The surface covered by this nanobody lies mostly on helices of the flagellar protein FliS from Alphaproteobacteria. It joins the N-terminal helix and the following loop to a later helical stretch, mixing hydrophobic side chains with polar and charged ones. All structures and binding outcomes here were computed, not measured.

Target sequence: MFSDLLKIVVDGGYAVRAYEDCARRARSRIPSEPQNAAALLLISYAAQRFVDAYDDQPLPVDEANDELTRFSSMLGTLDESLASGDPEKELSGLNSVAARIFEAVNA

Starting nanobody: QWQLVESGGGLVQAGGSLRLSCTASGRTDDVIGSGWYRQTAGNEREWVAFITVDGNTLYADSVKGRFTISRDNAKNTVYLQMNSLKPEDTAVYYCARYPKLSSSGDQYRYWGQGTPVTVSS

Numbering runs sequentially along each chain rather than by an antibody scheme. Every substitution was in the nanobody, and each candidate was built on the incumbent, the best design so far.

## Candidate 1

Predicted binding after Asn56 to Gly, Thr57 to Leu and Leu101 to Ile was reduced. In CDR2, positions 56 and 57 lost hydrogen bonds to target Ser73 and Glu80, while Ile101 in CDR3 kept leucine's contacts with target Tyr14 and Asn65. The CDR2 losses seemed the likelier cause.

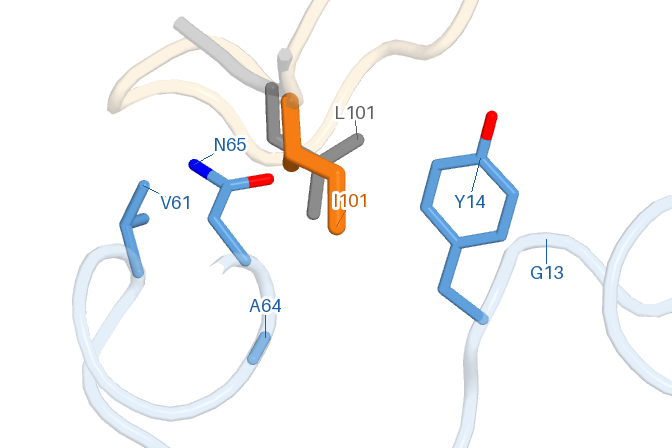
Leu101 to Ile near target Tyr14 and Asn65, with the old side chain gray, the new orange and the target blue. The close-ups each come from a single predicted structure, whose polar contacts are dashed; the text follows the consensus of the predictions, so the two can differ.

## Candidate 2

In silico, Thr57 to Glu with Leu58 to Asn sharply lowered affinity. No reliable pose emerged. Leu58 had rested against target Leu6, Leu75 and their neighbors, a plausibly poor setting for an amide, and Glu57 may have repelled target Glu80.

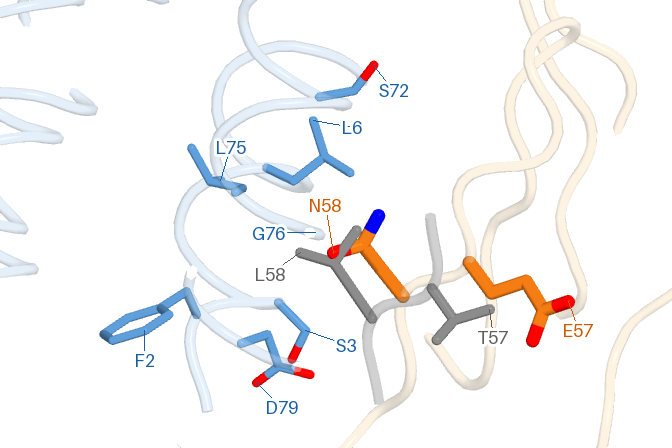
Leu58 to Asn and Thr57 to Glu near target Leu6, Leu75 and Asp79.

## Candidate 3

In brief, the prediction for Phe50 to Ile, Asp54 to His and Pro99 to Met was far worse. Phe50 had packed against target Leu6 and Asp54 had hydrogen-bonded to target Ser73, whereas Pro99 only grazed target Tyr14. The new complex was too uncertain to show which change mattered.

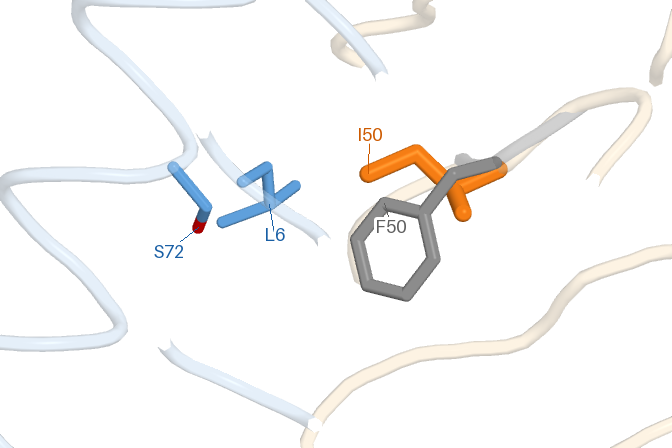
Phe50 to Ile, overlaid on the incumbent's pose, near target Leu6 and Ser72.

## Candidate 4

The variant with Asn56 to Tyr and Pro99 to Ile had much weaker modelled binding than the incumbent. It could not be placed with confidence. Tyrosine may have been too bulky for asparagine's spot by target Ser73 and Gly76, or losing proline may have loosened CDR3.

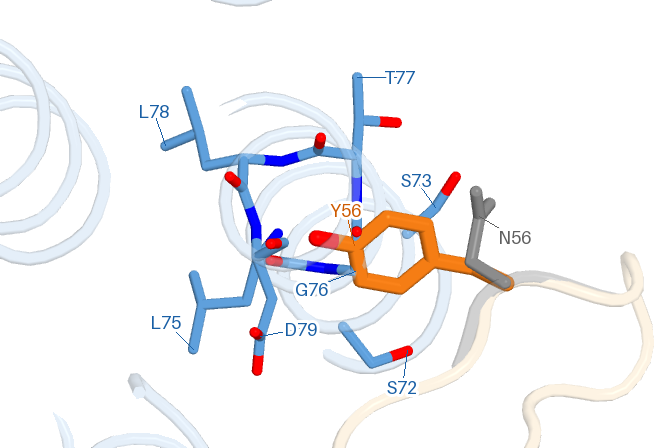
Asn56 to Tyr, overlaid on the incumbent's pose, near target Ser73 and Gly76.

## Candidate 5

Tyr59 to Asp with Tyr98 to Arg brought a large predicted loss in complex formation. Tyr59 had hydrogen-bonded through its backbone to target Met1 and Ser3, and Tyr98 had covered target Val10. The new pose was unresolved, but a charged arginine probably suited that valine poorly.

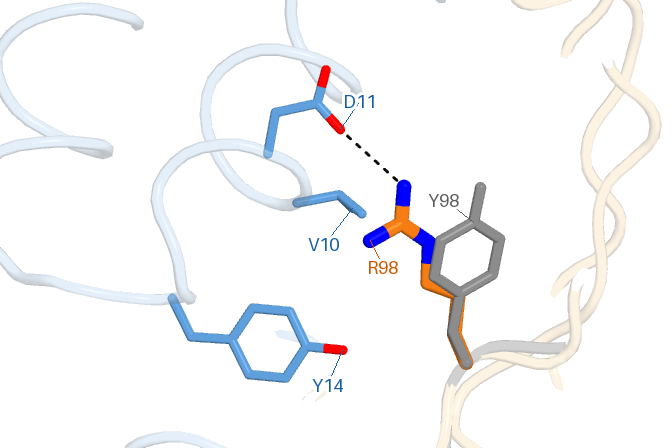
Tyr98 to Arg near target Val10, Asp11 and Tyr14.

## Candidate 6

Computed binding after Phe50 to Met, Leu101 to Ile and Ser102 to Phe was greatly reduced. No dependable structure resulted. Removing the ring beside target Leu6 may have hurt, as may adding one where Ser102 had merely brushed target Val61.

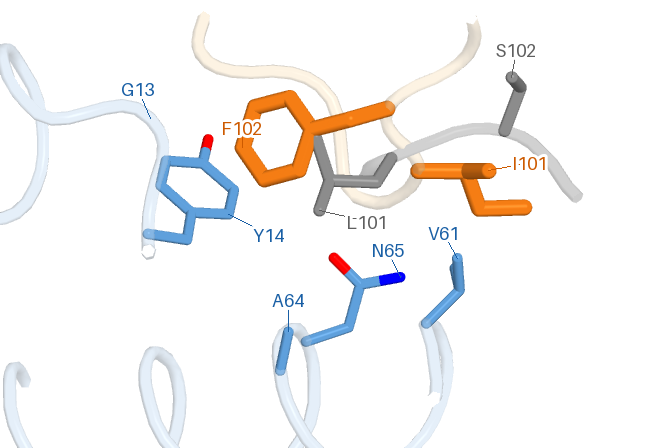
Leu101 to Ile and Ser102 to Phe, overlaid on the incumbent's pose, near target Tyr14, Val61 and Asn65.

## Candidate 7

Ile32 to Leu, Asn56 to Leu and Leu58 to Phe were together expected to lower affinity. Ile32, in CDR1, had lain against target Tyr14, Asn65 and Leu68. The new contacts were uncertain, although a leucine side chain at 56 could not supply asparagine's hydrogen bond to target Ser73.

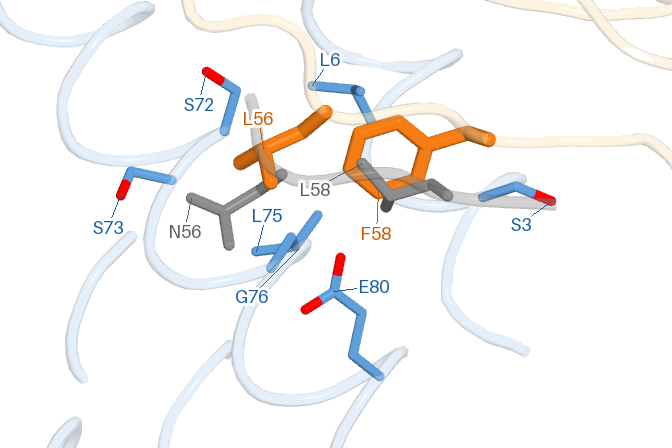
Leu58 to Phe and Asn56 to Leu near target Leu6, Ser73 and Leu75.

## Candidate 8

The computed verdict on Tyr98 to Arg with Gly105 to Arg was much worse. Gly105 had scarcely reached target Val61, and the variant found no convincing pose. Arg98 was shared with candidate 5, suggesting that the ring on target Val10 mattered, though neither candidate isolated it.

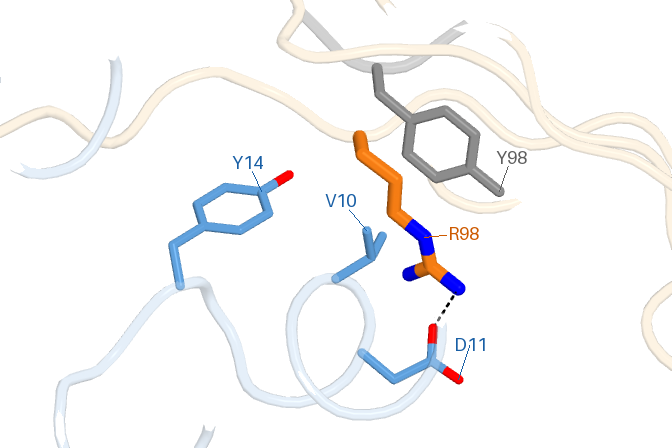
Tyr98 to Arg beside target Val10, Asp11 and Tyr14.

## Candidate 9

With Phe50 to Ile and Lys100 to Tyr, predicted binding was far weaker than the incumbent's. Lys100 had leaned on target Asn65, and the replacement contacts could not be established. Again a loss accompanied removal of the Phe50 ring from target Leu6. The starting design remained the incumbent.

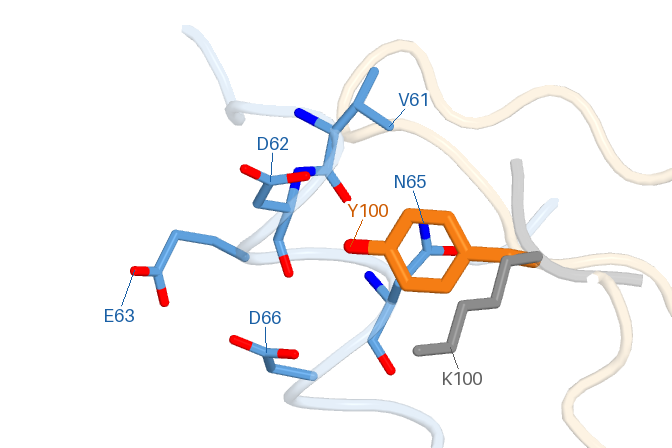
Lys100 to Tyr, overlaid on the incumbent's pose, near target Val61, Asp62 and Asn65.

## Candidate 10

Ile32 to Leu, Leu58 to Phe and Ser103 to Glu produced a predicted gain in binding and were carried forward. Leu32 kept isoleucine's partners, Phe58 retained target Ser3, Leu6 and Leu75 but not Gly76 or Asp79, and Glu103 settled against target Val61, which serine had only skimmed.

Elsewhere, framework Tyr37 gained a hydrogen bond to target Asp11, and binder Phe50 and Tyr98 reached target Val10 and Tyr14, respectively. Binder Trp47 left target Leu6, Asn56 lost its bond to target Ser73, and the Thr57 backbone lost its bond to target Glu80. Candidate 7 had shared Leu32 and Phe58, so keeping Asn56, adding Glu103 or both made the difference between them.

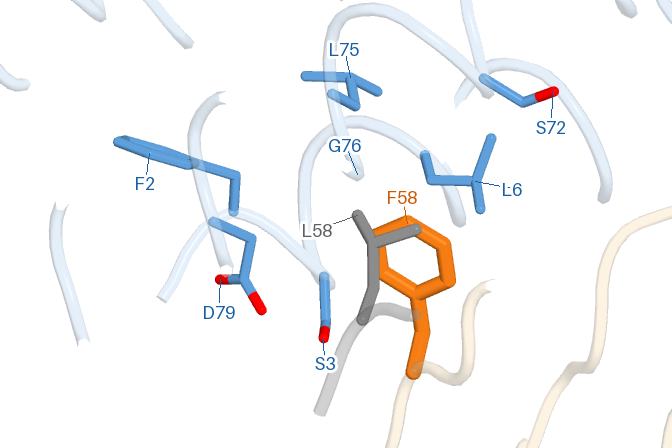
Leu58 to Phe near target Ser3, Leu6 and Leu75.

## Candidate 11

Modelled binding after Asn56 to Pro, Phe58 to Tyr and Tyr98 to Arg fell steeply. Without a trustworthy pose, several explanations stayed open: proline distorting CDR2, a hydroxyl beside target Leu75, or loss of the ring on target Val10 and Tyr14.

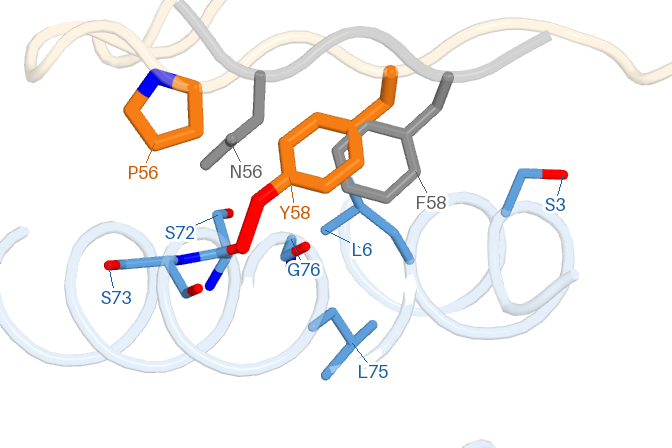
Phe58 to Tyr and Asn56 to Pro near target Leu6, Leu75 and Gly76.

## Candidate 12

In silico, Glu103 to Phe with Tyr108 to Phe lowered affinity. Tyr108 had hydrogen-bonded to the backbone of target Asp11 and packed against target Gly13 and Tyr14. Phe108 held no stable contact, suggesting that the hydroxyl had anchored the ring. Phe103 also made less contact with target Val61, and binder Tyr98 slipped off target Tyr14.

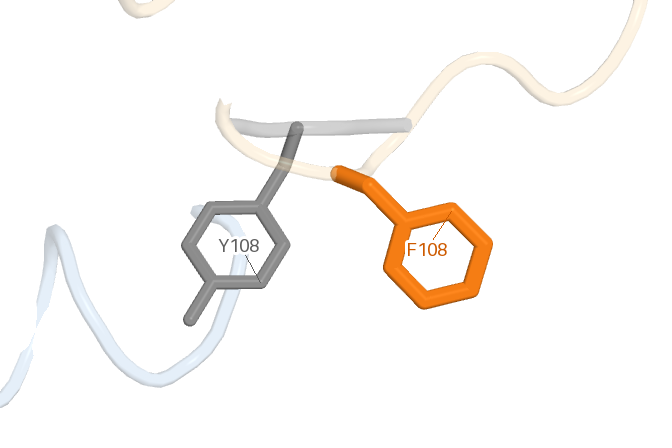
Tyr108 to Phe, with the old binder overlaid on the new pose and no target residue close enough to draw.

## Candidate 13

Summed up, the prediction for Leu32 to Asp, Leu101 to Ile and Glu103 to Tyr was far worse. The binding geometry was undetermined. One plausible cost was burying a carboxylate where Leu32 had met target Tyr14, Asn65 and Leu68.

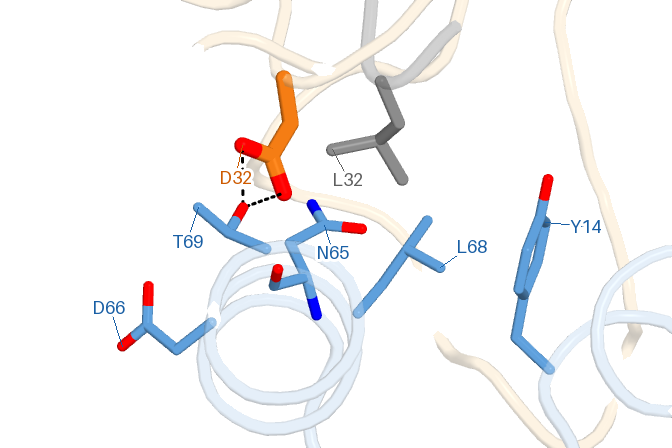
Leu32 to Asp near target Tyr14, Asn65 and Leu68.

## Candidate 14

The variant with Gly33 to Leu, Asp54 to Glu and Ser102 to Thr had stronger predicted binding than the incumbent and replaced it. Leu33 reached target Val10, where glycine had offered no lasting contact, and binder Phe50 picked up target Lys7. Glu54 preserved the hydrogen bond to target Ser73, and Thr102 still only grazed target Val61. Added hydrophobic packing was the likeliest benefit, though it was not tested alone.

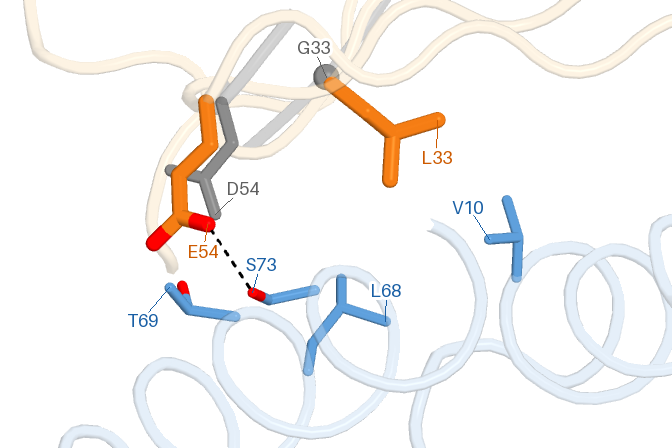
Asp54 to Glu and Gly33 to Leu near target Val10, Leu68 and Ser73.

## Candidate 15

Ser34 to Asp with Gln107 to Glu gave a computed gain in complex formation, and both were kept. Neither position touched the target consistently before or after, so the contacts did not explain the result.

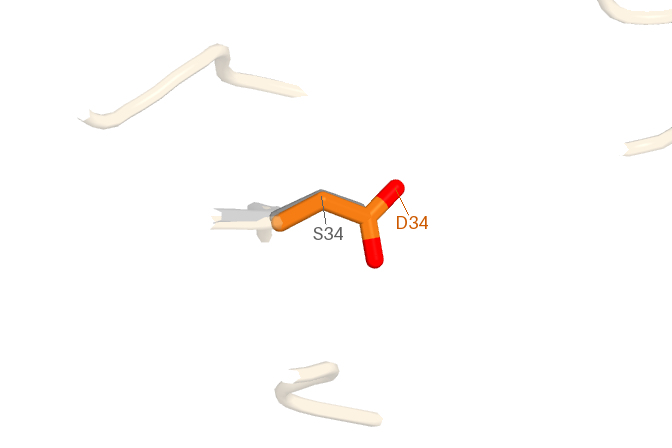
Ser34 to Asp, with no target residue close enough to draw.

## Candidate 16

Predicted binding after Asn56 to Ser, Phe58 to Tyr and Thr102 to Ser was greatly reduced. Tyr58 hydrogen-bonded to the backbone of target Ser72 and Gly76 but gave up packing on target Leu75 and Gly76. Ser56 hardly reached target Gly76, and position 102 stayed marginal. The new polar bonds apparently did not repay the lost packing.

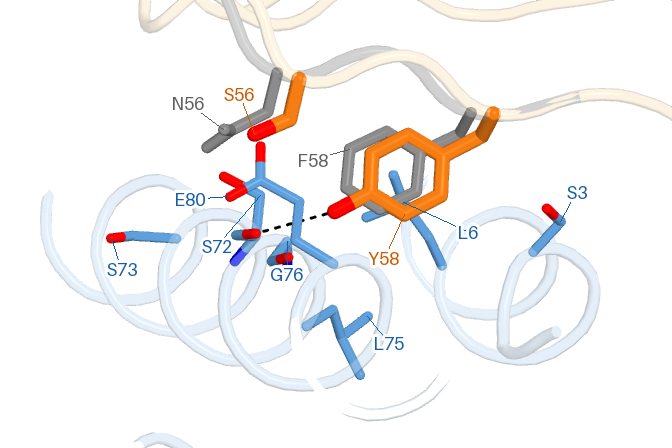
Phe58 to Tyr and Asn56 to Ser near target Ser72, Leu75 and Gly76.

## What the predictions favored

Candidate 15 was the best overall, with predicted binding far stronger than the starting nanobody's. It had accumulated Leu32, Leu33, Asp34, Glu54, Phe58, Thr102, Glu103 and Glu107, and its interface was modelled with confidence.

Final nanobody: QWQLVESGGGLVQAGGSLRLSCTASGRTDDVLLDGWYRQTAGNEREWVAFITVEGNTFYADSVKGRFTISRDNAKNTVYLQMNSLKPEDTAVYYCARYPKLTESGDEYRYWGQGTPVTVSS

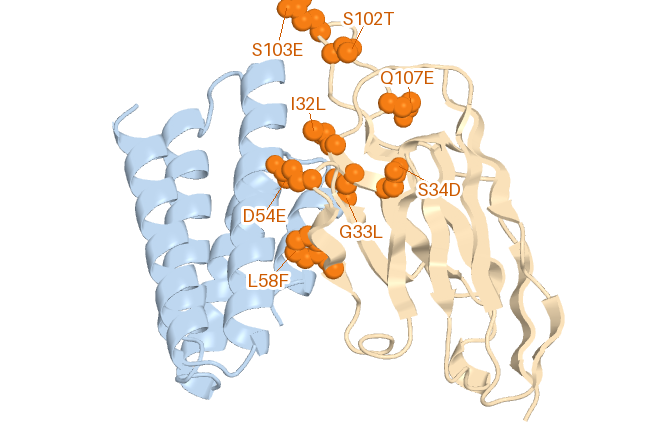
The final complex, with the target pale blue, the binder pale orange and side chains that differ from the start as orange spheres.

The predictions favored a hydrophobic, largely aromatic center: Phe58 on target Leu6 and Leu75, Phe50 on target Leu6, Lys7 and Val10, Trp47 on target Ser3 and Lys7, and Tyr98 on target Val10 and Tyr14. Aliphatic side chains completed it, with Leu33 on target Val10, and Leu32 and Leu101 around target Tyr14.

Polar contacts converged on target Asp11, which took hydrogen bonds from binder Tyr37 and Tyr108 and a salt bridge from binder Arg109. The backbones of binder Tyr59 and Leu101 held target Ser3 and Asn65.

The predictions disfavored candidates that replaced binder Phe50 or Asn56, put Arg at 98 or Asp at 32, added a polar group at 58, or removed the Tyr108 hydroxyl. Because substitutions always came in groups, each of these cautions remains an inference.